# Substitutions in a minibinder against SirA

The target was SirA, the sporulation inhibitor of replication protein from Bacillaceae.

Target sequence: MRNYQIYLLEEEFASHYFGRESILYHLFLDHELSNHQDKKQILKKQIDFVTRPIPNLKINQLIESSLKKFKSYTQTADGHSLQFQLPESDARMTISDRHITLVSNGNIEAETIFFELLRKYNPCFLAMDFEQNRYGWLNPIKERKFV

Starting binder: QISATADLDNKTATVDLDGRRYTLTLKSVADSSDAGRKTYAFEPDDDDDDDDDDEDPTVFARVNLKTGAVEVMAMVLRR

Predicted structure:
Amino acid sequence: MRNYQIYLLEEEFASHYFGRESILYHLFLDHELSNHQDKKQILKKQIDFVTRPIPNLKINQLIESSLKKFKSYTQTADGHSLQFQLPESDARMTISDRHITLVSNGNIEAETIFFELLRKYNPCFLAMDFEQNRYGWLNPIKERKFV
Amino acid sequence: QISATADLDNKTATVDLDGRRYTLTLKSVADSSDAGRKTYAFEPDDDDDDDDDDEDPTVFARVNLKTGAVEVMAMVLRR
């Protein structure tokens, strides 16, 4: 099972941290792991500073319009599901105010379809799997400016 | 707790982090042309005295170019 947390970064921070993504990852990881409410709130303010709210309506419409005609697709009350057989591949997407959760099993086909739709919408999505200690841009940002 | 200020004219920033005070210098400026913003990044200088551990702070000052409003955010970087 793979569990992704996907955030939409502000463009300037996607550019600033390009090539230094471990710094962003540890910010999100520290927030995930923190049990101290004061520290967790400080980290949340930092995350909110570098990210944008998920445009829920637009993302839901994009997913629905792209996938609604496929038998493998199911719209749920809280998100979207893809289920393939042979080889088995499934993924379930839930959209929150500040991030997207994508849970997948089996082959990567189902999750890849969701990733491709998100990267087509906006290049600044950062996906993180805290259990596997993996992270990456859904589409790389090439702009880097230093003074 | 974390509190921070930025002085864009002198290209410095100050952050108080858990009772320790850091003085930071401007290292980079990013333009966000589609958002109408400039973001200034302040980091510790590369010297031995202030960089004794893994938790170096960074301060960002984000300027709205239309209104002139400035948002300041301190971030703690882990190694």

Every structure and every change in binding described here was predicted by computation, and none was checked by measurement.

## M73→N and R78→M

Carrying M73→N and R78→M, the binder formed a complex predicted to be less stable than that of its parent, the starting design. Binder M73, on the sixth strand, had rested against target K45 and F49, while R78 sat near the like charge of target K39. The candidate could not be placed reliably. Short, polar asparagine may have covered F49 poorly, but neither substitution was tested alone.

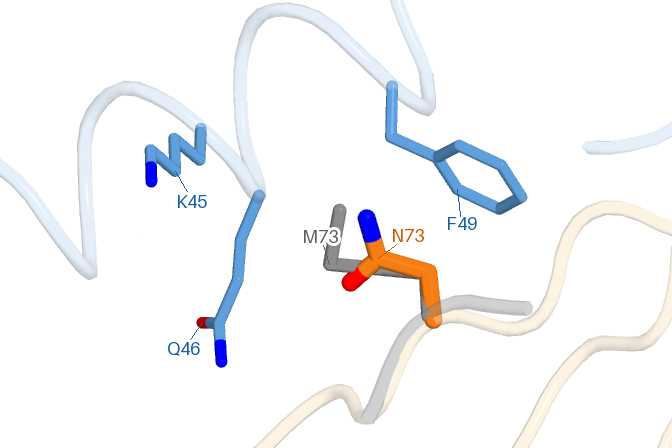
M73→N beside target K45, Q46 and F49, with the old side chain gray, the new one orange and target residues blue. In every panel, a dashed line is a polar contact in that particular model; the text goes by what most predictions agree on, which may be fewer bonds.

## Q1→G, L17→V and S28→R

I'd call Q1→G, L17→V and S28→R neutral for predicted binding, and the parent stayed. Binder position 1 gave up only a glancing touch on target I42, and position 17 had no lasting contact either way. On the third strand, R28 leaned more fully on target H16 than serine had, but brought its positive charge near target R20. Those effects may have cancelled.

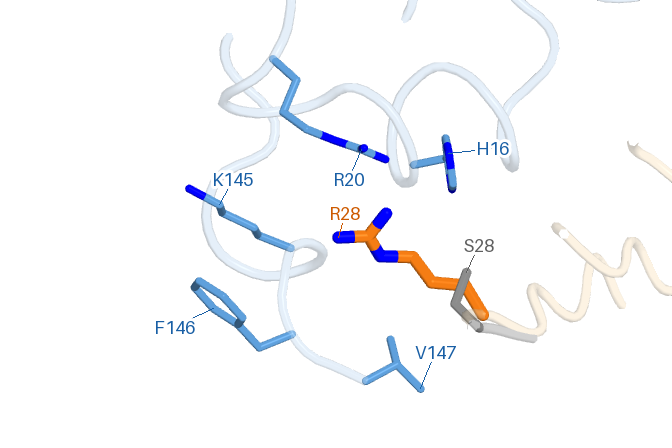
S28→R with target H16, R20, K145, F146 and V147.

## M75→Q and R78→Q

Consider M75→Q and R78→Q, which together worsened predicted binding and were dropped. Binder M75, on the sixth strand, had lain against target Q46 and V50, and the candidate had no dependable bound position. Glutamine is about as long as methionine, but its amide is costly to bury. That may have outweighed any relief from removing R78's charge near target K39.

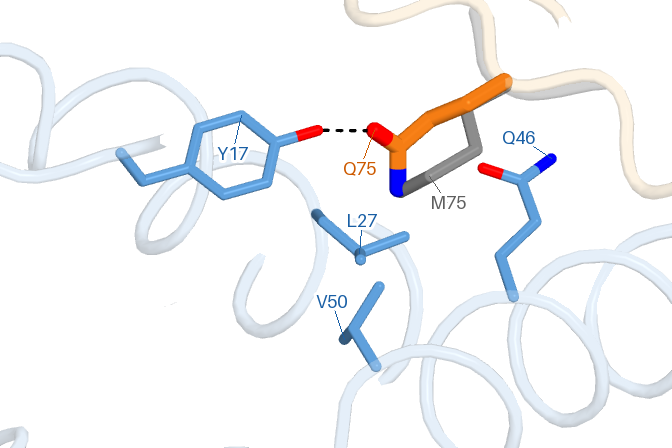
M75→Q with target Y17, L27, Q46 and V50.

## T25→S and S33→T

With T25→S and S33→T, the modelled complex appeared far more stable, and this candidate became the parent. Neither binder position, on the third strand and in a loop respectively, held a steady target contact before or after. Elsewhere, the backbones of binder R78 and R79 gained hydrogen bonds to target H26, and R78 settled against that residue, while binder F60 lost touch with target H16. A better anchored tail may have helped, though the contacts don't show how the substitutions brought it about.

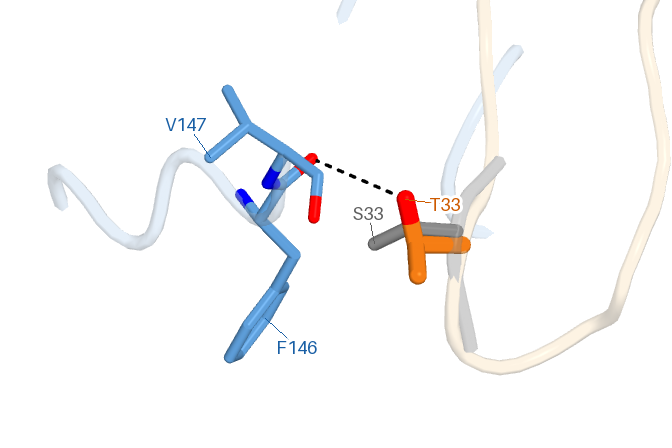
S33→T with target F146 and V147.

## D34→Y, M73→W and M75→Y

I'd call D34→Y, M73→W and M75→Y losers for predicted binding, by a wide margin. Binder loop residue D34 had sat near the like charge of target E11, and the two methionines had together covered target K45, Q46, F49 and V50. No convincing arrangement emerged for the candidate. Two bulky, rigid rings may have crowded a surface that flexible methionines could follow.

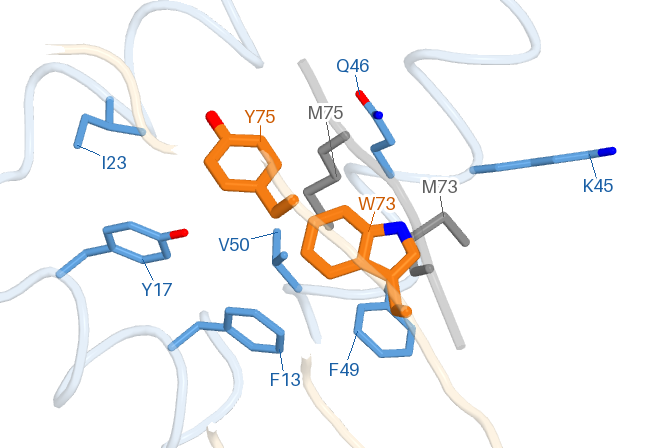
M73→W and M75→Y with target F13, Y17, I23, K45, Q46, F49 and V50.

## T58→A, A74→P and M75→F

Consider T58→A, A74→P and M75→F, which improved predicted binding and were carried forward. Binder F75 covered target Q46, F49 and V50, as methionine had, and P74 kept the backbone hydrogen bond to Q46. Position 58 remained out of steady contact. Binder E43 and F60 also gained contacts with target H16, and binder L77 reached target Y17. Phenylalanine may have filled the site better, or proline may have stiffened the strand, but their contributions could not be separated.

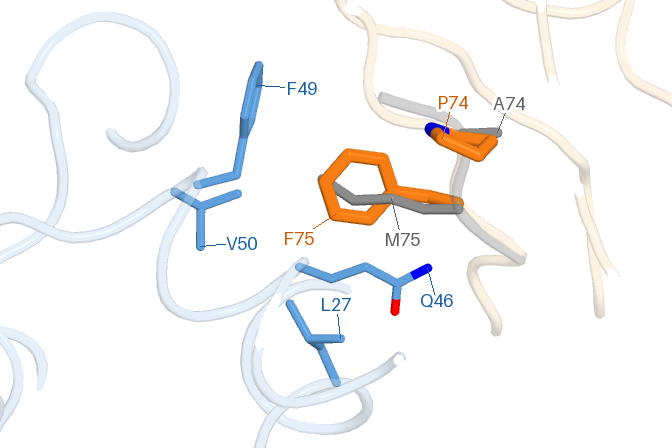
M75→F and A74→P with target L27, Q46, F49 and V50.

## A41→G, R62→E and R78→M

Carrying A41→G, R62→E and R78→M, the complex was predicted to be much less stable than the parent's, and its geometry was uncertain. Binder A41 had only grazed target H16. Binder R62, on the fifth strand, had formed a salt bridge with target E12, lain against target F49 and hydrogen-bonded to its backbone. R78 had paired with target D30. Losing both positive charges, and putting an acid near E12, was a plausible cause.

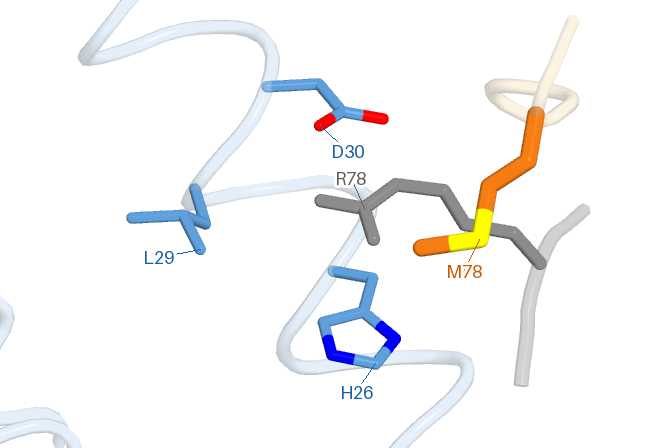
R78→M, laid onto the parent's pose, with target H26, L29 and D30.

## A41→L, E71→F and L77→Y

I'd call A41→L, E71→F and L77→Y a heavy loss for predicted binding. In the parent, binder A41 skimmed target H16, E71 lay against target F49, and L77 nestled against target Y17 and I23. All three side chains grew, and the candidate found no clear seat on the target. Crowding was possible, though no single position could be blamed.

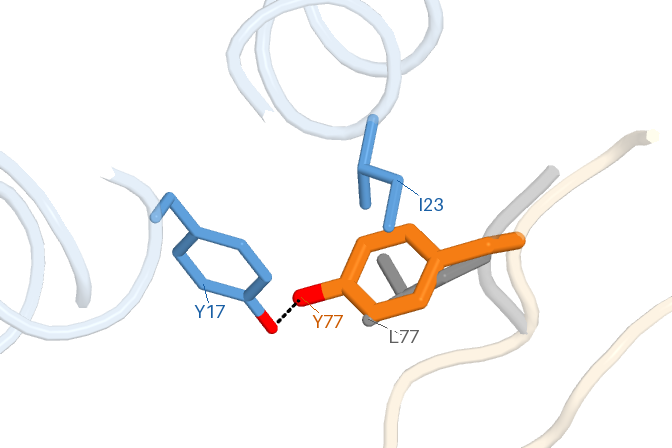
L77→Y with target Y17 and I23.

## E71→K and F75→W

Consider E71→K and F75→W, which sharply worsened predicted binding and left the binder's placement unresolved. Both binder positions had touched target F49, with F75 also meeting Q46 and V50. Tryptophan may have been too large for that site, while lysine reversed a charge not far from binder R62's patch of the target.

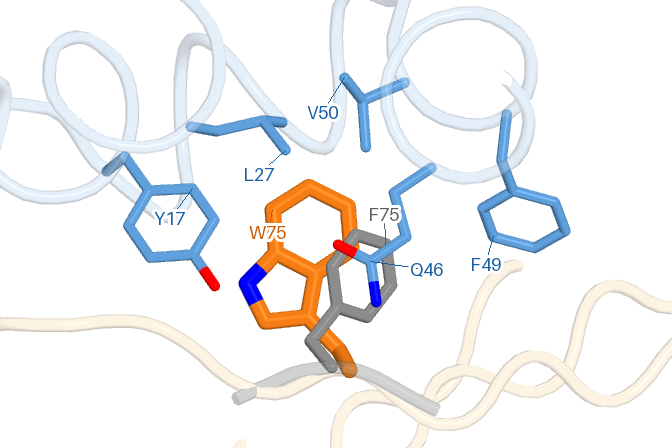
F75→W with target Y17, L27, Q46, F49 and V50.

## S28→Y, F75→N and R79→Y

With S28→Y, F75→N and R79→Y, the modelled complex appeared far less stable, and the binder shifted. Binder N75 hydrogen-bonded to target Q46 but gave up the nonpolar contact with F49 and V50. Y28 merely brushed target H16, where serine had made a hydrogen bond, and Y79 lost the backbone bond to target H26. Binder D56 found target H16 and Y17, apparently without making up for these losses or for the broken bridge between binder R37 and target E12.

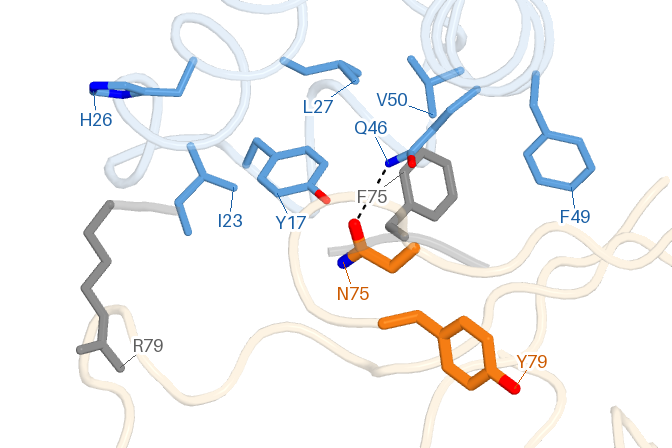
F75→N and R79→Y with target Y17, I23, H26, L27, Q46, F49 and V50.

## S28→D, F60→Y and F75→A

I'd call S28→D, F60→Y and F75→A a major setback for predicted binding. Binder D28 kept the hydrogen bond to target H16. Binder F60, on the fifth strand, had sat among target F13, H16, Y17 and F49; tyrosine stayed against the two phenylalanines but traded the other packing for a hydrogen bond to Y17. Binder A75 scarcely reached target Q46, and L77 came away from target Y17. Lost nonpolar coverage seemed the likeliest explanation.

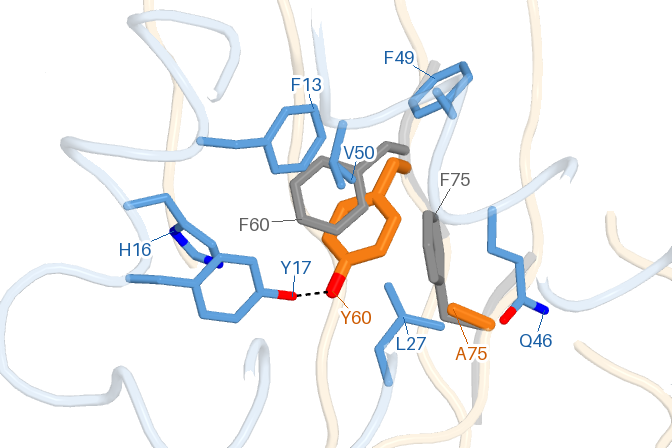
F60→Y and F75→A with target F13, H16, Y17, L27, Q46, F49 and V50.

## E43→H, F60→S and E71→D

Consider E43→H, F60→S and E71→D, which greatly worsened predicted binding and moved the binder. Binder E43 had bonded to target H16 and R20, whereas H43 lay against target I108. Binder S60 only skimmed target T112 and E116, and D71 held no steady contact. Without the ring at position 60, the binder may have had too little to hold it at the target's aromatic patch.

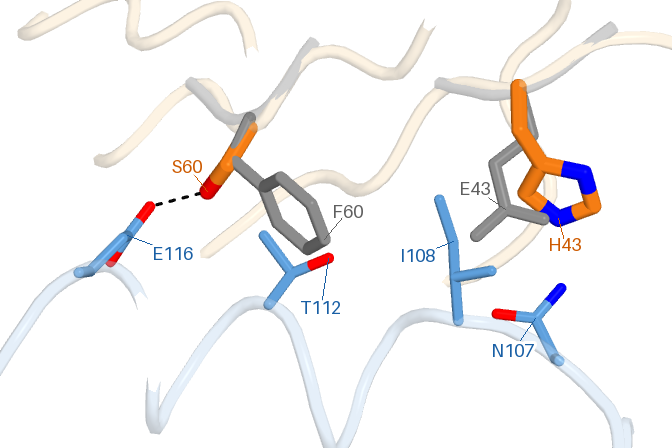
F60→S and E43→H, with the old binder laid onto the new pose, near target N107, I108, T112 and E116.

## D31→P, K38→L and D49→I

Carrying D31→P, K38→L and D49→I, the complex was predicted to be more stable, and this candidate became the parent. Binder P31, on the third strand, newly grazed target E12, while positions 38 and 49 had no steady contact before or after. In the adjoining loop, binder S32 gained a hydrogen bond to target E12, and T33 bonded to target E10 and the backbone of E11, although binder R37 lost its bridge to E12. Proline may have shaped the loop, and removing aspartate may have eased its approach to these acids, but neither idea was tested separately.

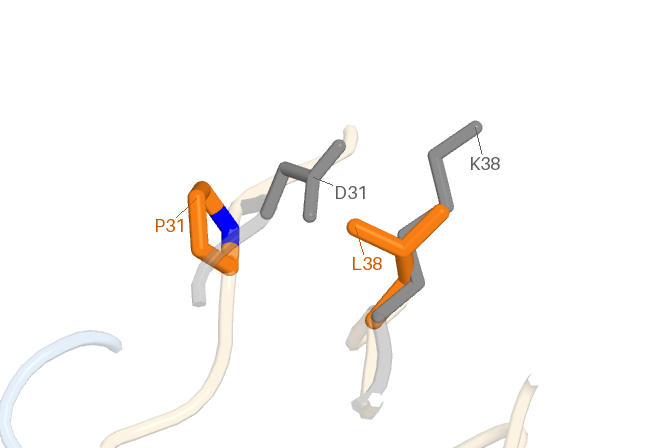
D31→P and K38→L, with no target residue close enough to be drawn.

## T39→L and R62→I

I'd call T39→L and R62→I big losers for predicted binding. Binder L39, on the fourth strand, added contact with target H16 but lost threonine's hydrogen bond to target E12. Binder I62 lay against target F13 and F49, without arginine's bridge to E12 or its bond to the F49 backbone. The bonds around binder T33 also rearranged. Nonpolar contact appeared to be a poor exchange for polar partners of E12.

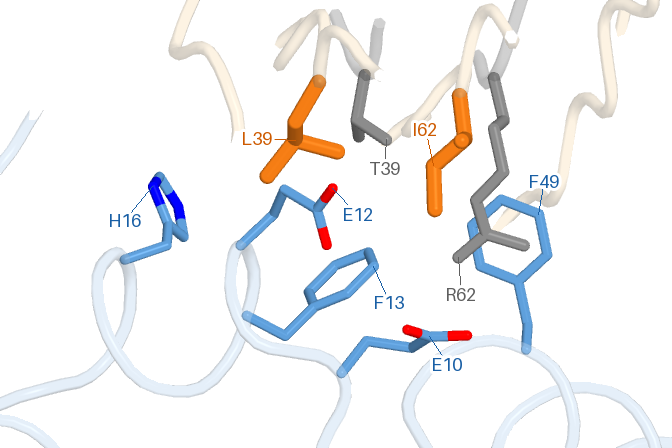
T39→L and R62→I with target E10, E12, F13, H16 and F49.

## A41→L, E43→I and R62→I

Consider A41→L, E43→I and R62→I, which made predicted binding much worse, with no trustworthy model of the complex. Binder A41 had lightly touched target H16, E43 had hydrogen-bonded to it, and R62 had linked target E12 and F49. Isoleucine side chains can make neither hydrogen bonds nor salt bridges, so those target groups may have been left without partners.

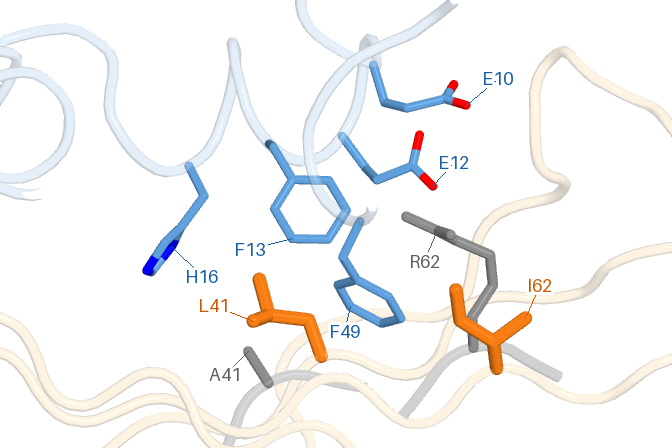
R62→I and A41→L with target E10, E12, F13, H16 and F49.

## F60→H, E71→M and R79→E

With F60→H, E71→M and R79→E, the computed complex appeared far less stable, and the binder's position was in doubt. Binder F60 had filled the aromatic patch, E71 had touched target F49, and R79's backbone had bonded to target H26. Histidine's smaller, more polar ring may have suited the patch poorly, though the other substitutions could have contributed.

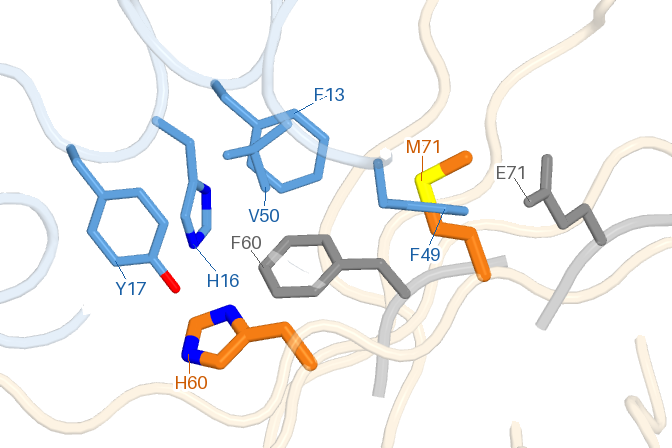
F60→H and E71→M, laid onto the parent's pose, with target F13, H16, Y17, F49 and V50.

## E71→K and F75→H

I'd call E71→K and F75→H a severe loss for predicted binding. Both binder residues had rested on target F49, and the candidate could not be docked with any certainty. Histidine brought polar nitrogens to a largely nonpolar site. However, E71→K had also accompanied F75→W, so lysine could have contributed to both outcomes.

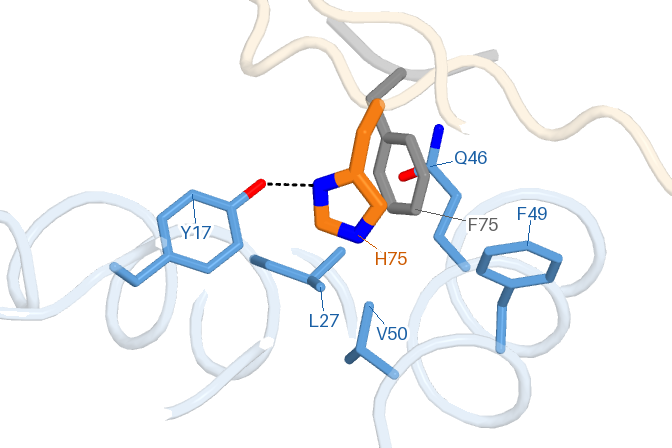
F75→H with target Y17, L27, Q46, F49 and V50.

## A41→L, F75→Y and R78→K

Consider A41→L, F75→Y and R78→K, which weakened predicted binding a great deal. Binder L41 pressed more fully against target H16, while binder F60 lost that contact. Binder Y75 bonded to the backbone of target Q46 and still met V50, but left F49. Binder K78 kept the bridge to target D30, yet both tail residues lost their backbone bonds to target H26. The new contacts may have come at the expense of better ones.

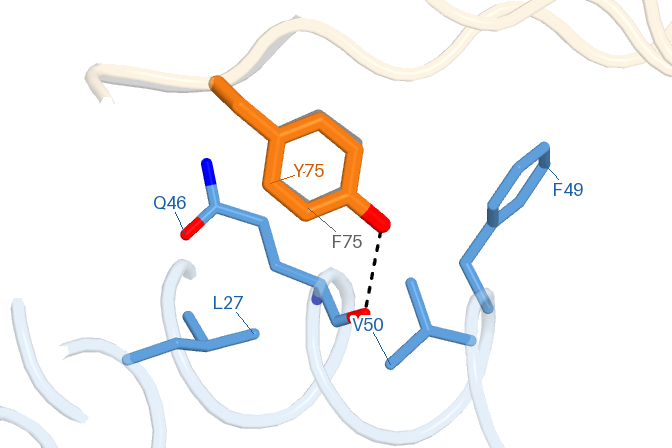
F75→Y with target L27, Q46, F49 and V50.

## S32→L, F60→Y and M73→L

Carrying S32→L, F60→Y and M73→L, the complex was predicted to be far less stable than the parent's, and no binding arrangement stood out. Leucine removed the hydroxyl with which binder S32 could bond to target E12. Tyrosine added one at the aromatic patch, and branched leucine may have followed target K45, Q46 and F49 less well than binder M73 had. Any of the three could have mattered.

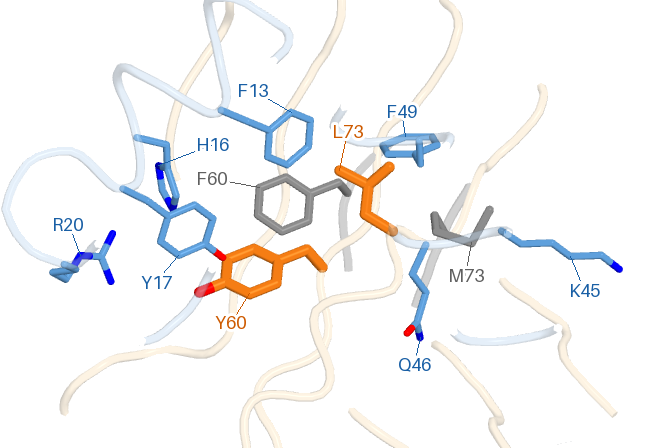
F60→Y and M73→L, laid onto the parent's pose, with target F13, H16, Y17, R20, K45, Q46 and F49.

## What the predictions favored

The best design carried T25→S, D31→P, S33→T, K38→L, D49→I, T58→A, A74→P and M75→F. Its predicted binding was far better than the starting design's, and its interface was modelled with confidence.

Final binder: QISATADLDNKTATVDLDGRRYTLSLKSVAPSTDAGRLTYAFEPDDDDIDDDDDEDPAVFARVNLKTGAVEVMPFVLRR

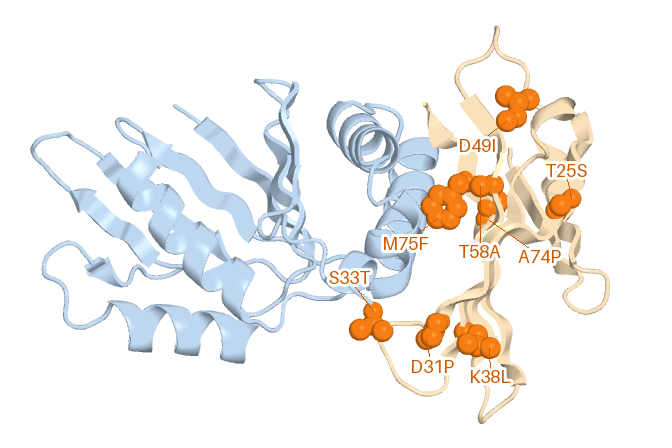
The final complex, with the target pale blue, the binder pale orange and side chains that differ from the start shown as orange spheres.

The predictions favored a nonpolar center. Binder F60 sat among target F13, H16, Y17 and F49, and binder F75 covered target Q46, F49 and V50, where methionine had also served. Flexible M73 and aliphatic L77 extended the binder's coverage to target K45 and I23, and binder E71 flanked target F49.

Around that center, they favored matched polar partners. The binder offered hydroxyls at S32, T33 and T39 and a positive charge at R62 to the target's acidic E10 to E12 stretch. Binder D34 paired with target R52, E43 with H16, and R78 with D30. Backbone hydrogen bonds tied binder position 74 to target Q46 and the binder's tail to target H26.

Because substitutions always came in groups, the cautions apply to combinations. The predictions disfavored candidates with smaller or more polar residues at binder positions 60 and 75, tyrosine at either, tryptophan at 73 or 75, leucine at 41, or replacements for E71. They also disfavored trading the polar partners of target E12 and H16 for nonpolar bulk. The favored changes preserved the nonpolar center and came with new hydrogen bonds around it, often at residues that had not themselves been changed.